Engineer: The target is a bacterial SGNH hydrolase-type esterase domain-containing protein.

Target sequence: MNSSYDNSLTKYADGMAISYKLISDLSYCMENINTHFSFVGGRINFSLLNDTKFVDSDHENISFDATNFIKSLLDNRICRNDDVVIYMGDSLTNNGYEFCLNDLLKIIPFIVREIPQHHYVLFKDFKKIIYISFENEIKFGVIN

Starting minibinder: MAEISDDGFNLWYMFGERYLQKLLSESDPSEEEVERLIREVEEMIEEEEERRRELWRRWRRRRR

This is the structural model for those sequences.
Amino acid sequence: MNSSYDNSLTKYADGMAISYKLISDLSYCMENINTHFSFVGGRINFSLLNDTKFVDSDHENISFDATNFIKSLLDNRICRNDDVVIYMGDSLTNNGYEFCLNDLLKIIPFIVREIPQHHYVLFKDFKKIIYISFENEIKFGVIN
Amino acid sequence: MAEISDDGFNLWYMFGERYLQKLLSESDPSEEEVERLIREVEEMIEEEEERRRELWRRWRRRRR
Repeated sequence: MNSSYDNSLTKYADGMAISYKLISDLSYCMENINTHFSFVGGRINFSLLNDTKFVDSDHENISFDATNFIKSLLDNRICRNDDVVIYMGDSLTNNGYEFCLNDLLKIIPFIVREIPQHHYVLFKDFKKIIYISFENEIKFGVIN
Repeated sequence: MAEISDDGFNLWYMFGERYLQKLLSESDPSEEEVERLIREVEEMIEEEEERRRELWRRWRRRRR
């Protein structure tokens, strides 16, 4: 079932002609997250990941900083424009949204500005993850 | 704040439950240790909820 934030996200994506695949059943993603990632409380534990990158942002800059963070991963060849990722919000959106990374770049400024939750971007290889917290922390890591 | 949907998918509860399950499975805790670990994880989740509510209040104010 869609929340108002799910509807806002898809309305924006459709209006911008951004391609995505809706994932209404996240059980497979959650199985892989549980298998490959560790937790501390209600969050993924980034201190146990490899090749970590961290940026602290703020409310005014989060759209710009999140976009540039992802572009930096591309520029350093850590990921590719045609990589497939799954966006999941931690509370306000009910669905996952599969994007080509290039398409995620078009919508991530909207997502981080307009949906007040923690944001997870899981690469479909289940090895790389991007996290953007409601506190405007931006993190990347790779499983061991 | 827009309320968290009752039908909403809440990853932090799911992650907290998995964190607790891992703590319990990695040790062979006594009954007292089990109750302590449950309380500690529940407290971590409750702190996340309170922090989340504060952030939502600030976020709504900034949008005005």

Analyst: Every structure and binding outcome discussed here is a computational prediction, not a measurement.

Engineer: Binder loop residue G8 has no steady contact with the target. I'm worried G8S might wreck binding. Should I be?

Analyst: Yes, binding is predicted to worsen, so the starting design remains the template. The serine only grazes target S91 and N94, although binder F9 gains contact with target N94. The loop may need glycine's flexibility.

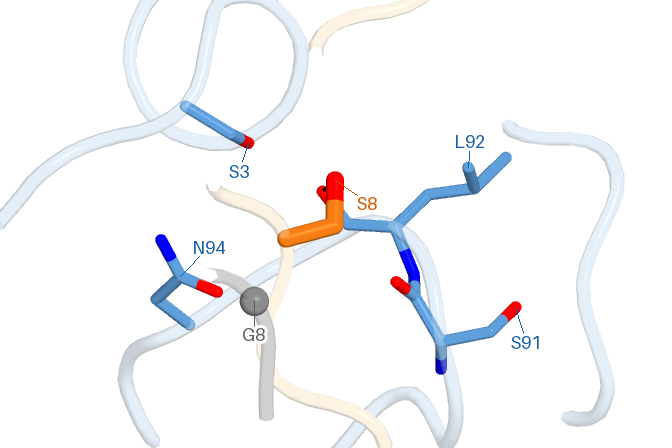
G8S near target S91, L92 and N94, with the old side chain gray, the new one orange and target residues blue. Only one of the repeated predictions is pictured each time, with dashes for its possible hydrogen bonds; the description keeps to bonds found in a majority of the models.

Engineer: Is M1L/R62S likely to be harmful? Binder M1 has no regular partner, while R62, on helix 2, rests against target H59.

Analyst: Yes, it is predicted to be harmful, and the template stays. L1 finds no partner either, and S62 keeps the contact with target H59 while adding a hydrogen bond. These contacts don't explain the decline.

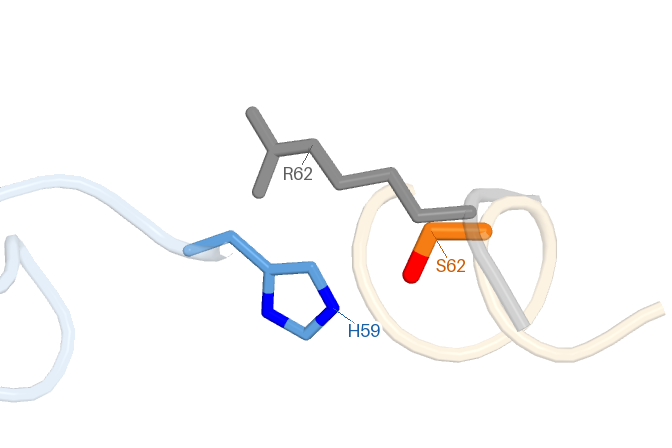
R62S beside target H59.

Engineer: Evaluate the effect of F9L/L55I on affinity. Binder loop residue F9 lies against target L26, and L55, on helix 2, against target F134 and E135.

Analyst: Predicted affinity decreases sharply, so neither mutation is kept. The mutant cannot be placed reliably on the target. Both positions stay hydrophobic, which suggests that shape matters at one or both.

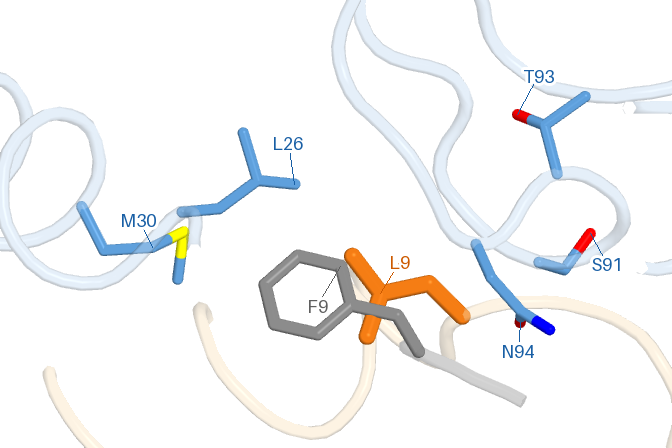
F9L near target L26, M30 and N94.

Engineer: Does E3L/G8T represent an improvement? Neither of these binder loop residues touches the target consistently.

Analyst: No, a large predicted regression, with no dependable binding arrangement. Both replacements of G8 appear in poorer mutants, consistent with a preference for glycine, though E3L may contribute here.

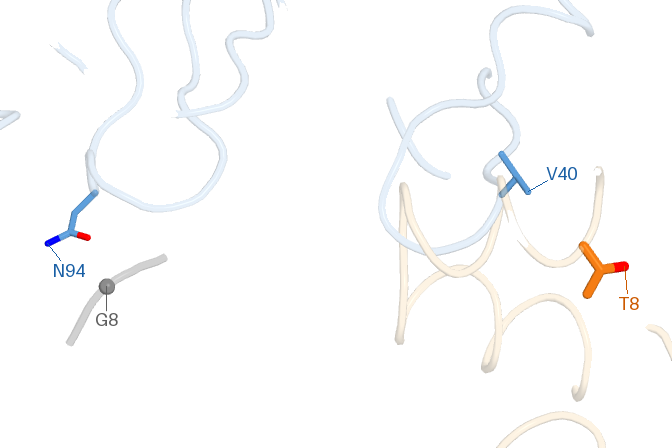
G8T laid onto the earlier design's pose, with target V40 and N94.

Engineer: Binder N10, just before helix 1, brushes target D90 and S91. Should I worry that N10R might wreck binding?

Analyst: Yes, binding is predicted to worsen greatly, and the template is unchanged. The modelled complex is too uncertain to give contacts. Arginine might seem suited to the target's acidic D90, but may be too long for this spot.

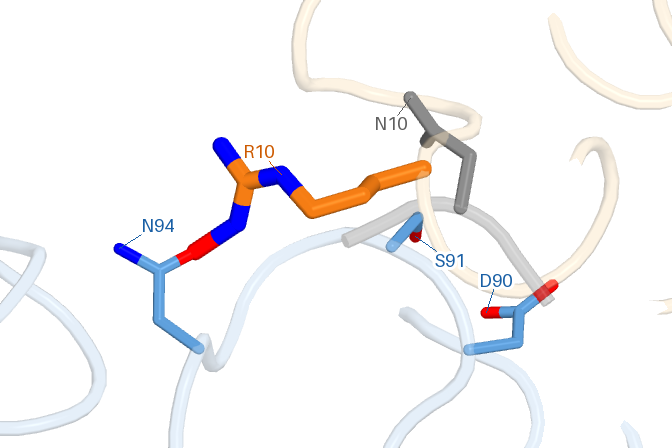
N10R near target D90, S91 and N94.

Engineer: Is W12M likely to be harmful? Binder W12, on helix 1, presses against target G42 and D90.

Analyst: No, it is predicted to be beneficial, and this mutant becomes the template. Methionine only skims those same residues. A slimmer, flexible side chain may let the helix settle better than the bulky indole does.

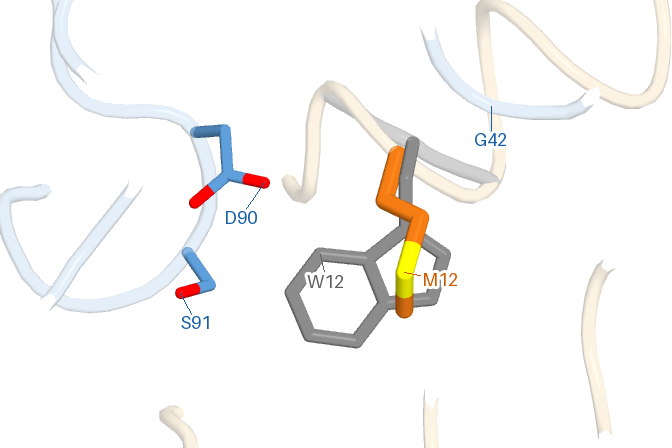
W12M beside target G42, D90 and S91.

Engineer: Evaluate the effect of N10R/M12L. In the new template, N10 rests on target S91, and M12 lightly touches target G42 and D90.

Analyst: Predicted affinity decreases steeply, so N10 and M12 stay. R10 hydrogen-bonds to the target's N94 backbone, and L12 meets target G42. Despite some gains nearby, binder L11 loses its backbone hydrogen bond with target D90, and binder E48 its bond to target H118. The helix may be displaced. N10R fared badly alone, so leucine need not be at fault.

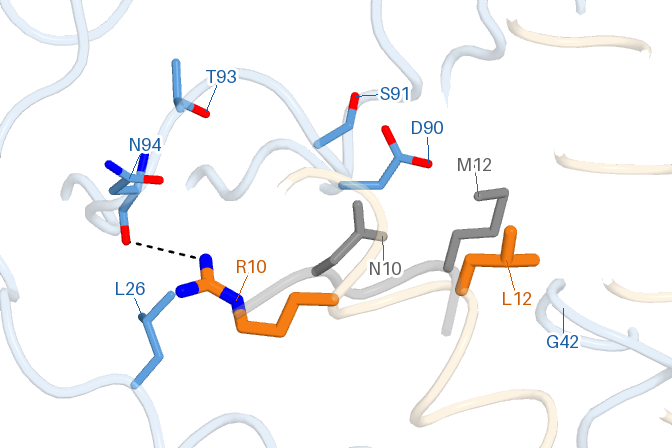
N10R/M12L near target G42, D90, S91 and N94.

Engineer: Is L11S/R62H an improvement? Binder L11, on helix 1, contacts target M30 and D90, with a backbone hydrogen bond to the latter. R62 touches and hydrogen-bonds to target H59.

Analyst: No, a large predicted regression, and no trustworthy pose emerges. Small, polar serine probably cannot replace leucine against target M30, but R62H's share is unknown.

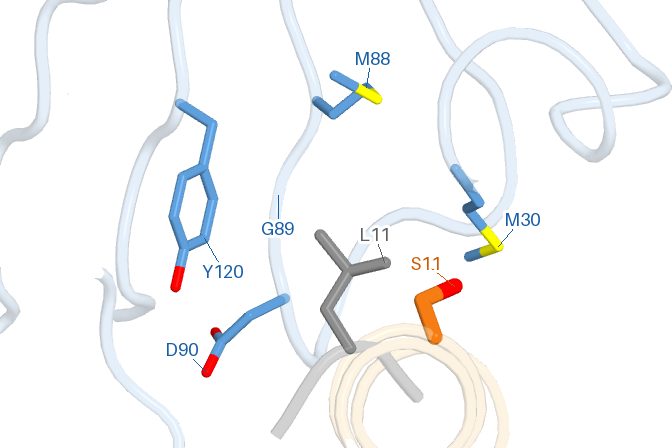
L11S near target M30, D90 and Y120.

Engineer: I'm worried A2V/G16A might wreck binding. Should I be? Binder A2 has no lasting contact, and G16, on helix 1, forms a backbone hydrogen bond with target G41.

Analyst: No, it is expected to enhance binding, and both mutations enter the template. V2 has no steady partner, and A16 keeps the backbone bond. Alanine generally stabilizes helices, but the contacts don't explain the gain or show which mutation supplies it.

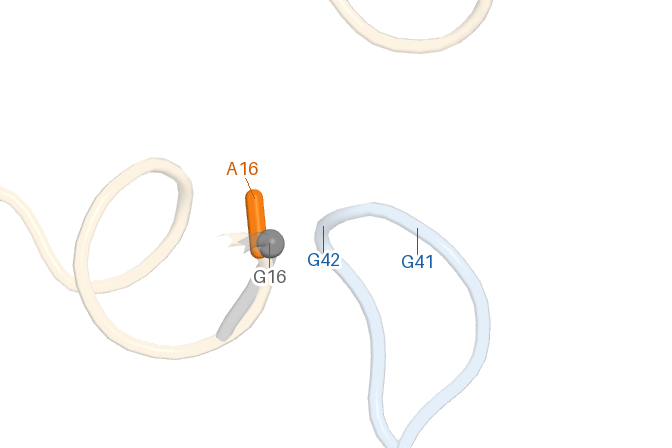
G16A beside target G41 and G42.

Engineer: Is L11M/L55M likely to be harmful? Binder L11 still contacts target M30 and bonds to the D90 backbone, while binder L55 sits against target F134 and E135.

Analyst: Yes, the prediction is weaker binding, so both leucines stay. M11 additionally reaches target M88 and Y120 but loses the backbone bond. M55 keeps the same partners, and binder W59 loses its hydrogen bond to the target's R113 backbone. Broader packing may not repay the lost bonds.

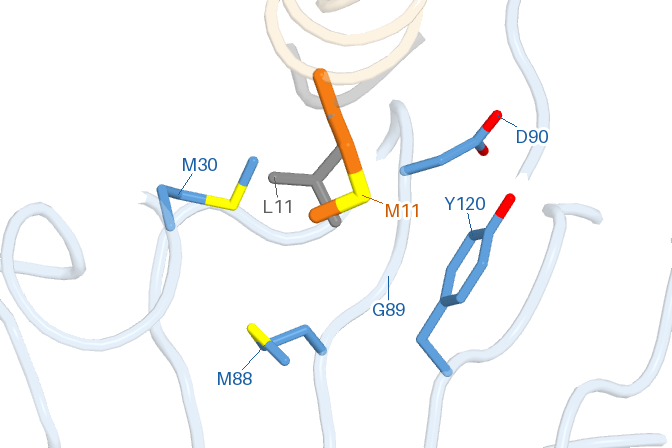
L11M among target M30, M88, D90 and Y120.

Engineer: Evaluate the effect of A16G/R18F. Binder A16 bonds to the target's G41 backbone, and R18, also on helix 1, lies along target N34 and F39.

Analyst: Predicted affinity increases, making this the template. G16 keeps the backbone bond, and F18 covers target M30 as well as N34 and F39. Binder K22 gains a hydrogen bond to the target's N34 backbone, and binder I45 meets target G41, though binder M12 and W59 lose some contact. An aromatic ring plausibly suits this largely hydrophobic patch, but its effect isn't separated from the return to glycine.

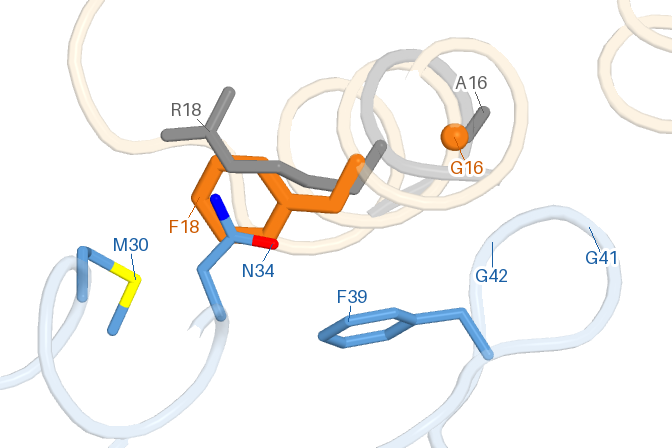
A16G/R18F with target M30, N34, F39 and G41.

Engineer: Does F18R/R52H represent an improvement? Binder F18 covers that patch. R52, on helix 2, forms a salt bridge with target D90 and hydrogen bonds with target S91 and H118.

Analyst: No, a large predicted regression, and neither is kept. R18 no longer reaches target M30, and H52 only grazes target D90, S91, H118 and F134. Histidine, shorter and mostly neutral, probably cannot sustain arginine's polar network. Losing F18 may also cost something.

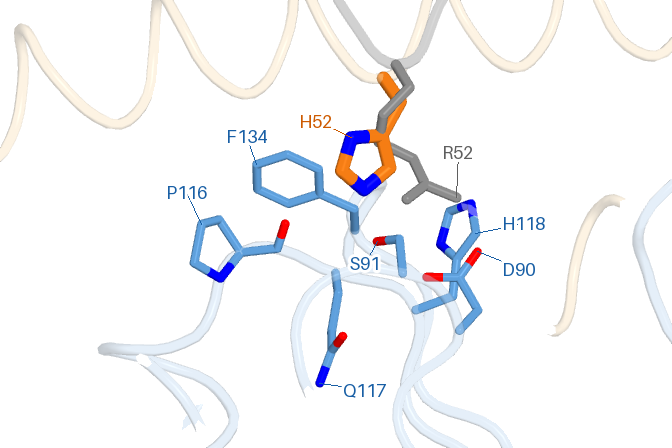
R52H near target D90, S91, H118 and F134.

Engineer: Should I worry about I45Y/R52E? On helix 2, binder I45 touches target G41, and R52 has that same network.

Analyst: Yes, binding is predicted to be much worse. Y45 makes no stable contact. E52 still hydrogen-bonds to target H118 but puts a negative charge beside target D90, and binder M44 and W56 lose contacts too. Repulsion is a likely cause, perhaps compounded by tyrosine's bulk.

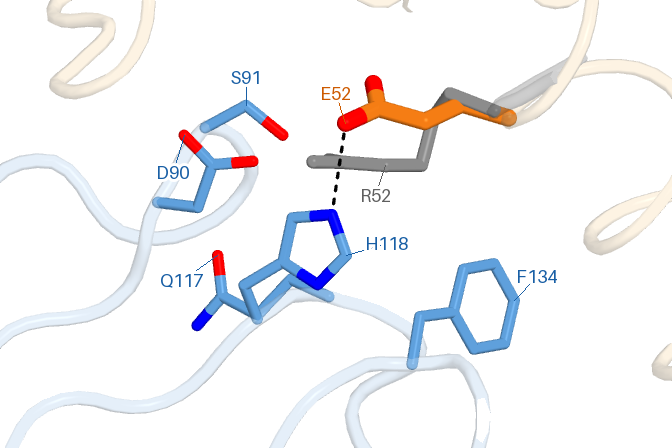
R52E near target D90, S91 and H118.

Engineer: Is Y19S likely to be harmful? Binder Y19, on helix 1, lies across target F39, V40 and G41.

Analyst: Yes, it is predicted to be harmful, so tyrosine stays. Serine scarcely reaches target F39 and G41, and distant contacts also go, including one the template's V2 now makes with target L92. The broad ring seems useful for covering this target loop.

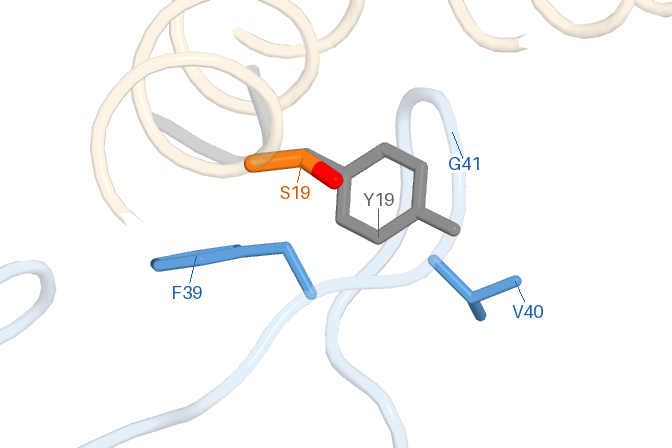
Y19S beside target F39, V40 and G41.

Engineer: Evaluate the effect of M14L/L55V. Binder M14, on helix 1, meets target M30, and L55 meets target F134 and E135.

Analyst: Predicted affinity decreases, and the template holds. L14 retains target M30, while V55 keeps target F134 but loses E135. Valine may be too short, and its branching suits helices less, though M14L could contribute.

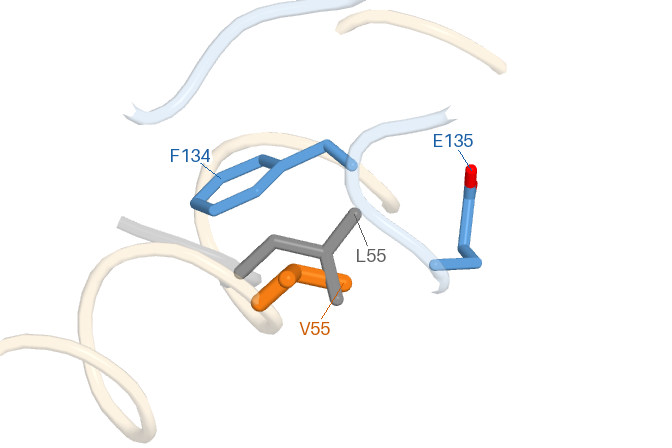
L55V beside target F134 and E135.

Engineer: Is M14F/E48Y an improvement? Binder M14 touches target M30. E48, on helix 2, forms a salt bridge with target R43 and a hydrogen bond with the target's G42 backbone.

Analyst: No, a large predicted regression, without a reliable placement on the target. Tyrosine lacks the charge for that salt bridge, and either new ring might crowd the interface.

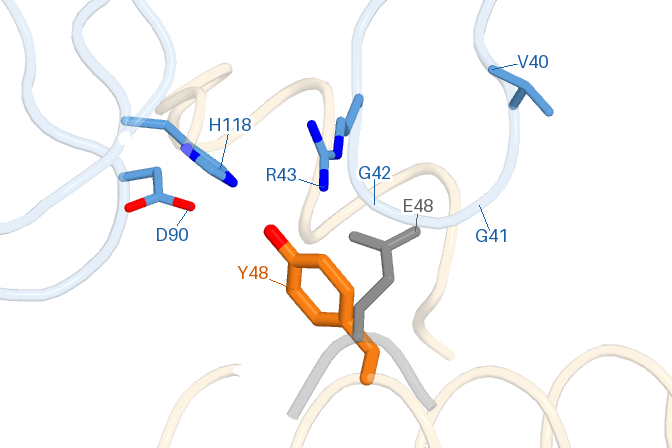
E48Y laid onto the earlier design's pose, with target G42, R43 and H118.

Engineer: Which design comes out best?

Analyst: The template carrying A2V/W12M/R18F, which has a confidently modelled interface and is predicted to bind far better than the start: MVEISDDGFNLMYMFGEFYLQKLLSESDPSEEEVERLIREVEEMIEEEEERRRELWRRWRRRRR

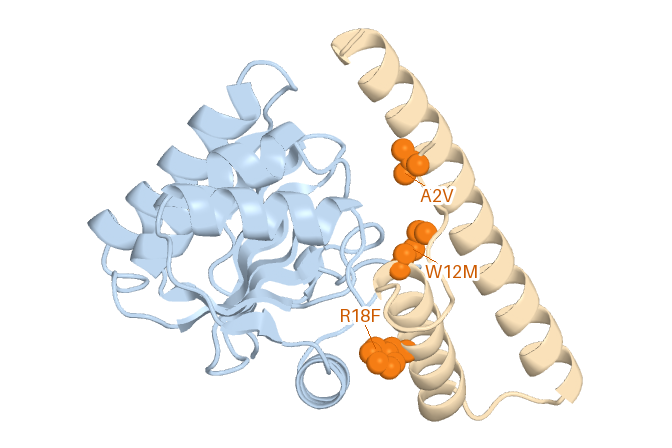
The whole final complex, with the target pale blue, the binder pale orange and the side chains changed by A2V/W12M/R18F as orange spheres.

Engineer: What does this target want from a binder?

Analyst: The predictions favor hydrophobic side chains at binder F9, L11, M14, F15, F18 and Y19, covering target L26, M30 and the loop from F39 to I44. Binder L11 and G16 add backbone hydrogen bonds to target D90 and G41, and methionine is preferred to tryptophan at binder position 12.

On helix 2, they favor complementary charges, with binder E48 facing target R43 and binder R52 facing target D90. Further along, binder L55, W56 and W59 supply large nonpolar surfaces around target P116 and F134.

They disfavor replacing binder G8, putting arginine at position 10 or shrinking Y19 to serine. Less certainly, since these mutations come in pairs, they also disfavor removing the charges at 48 and 52 or exchanging the leucines at 11 and 55, even for other hydrophobic residues.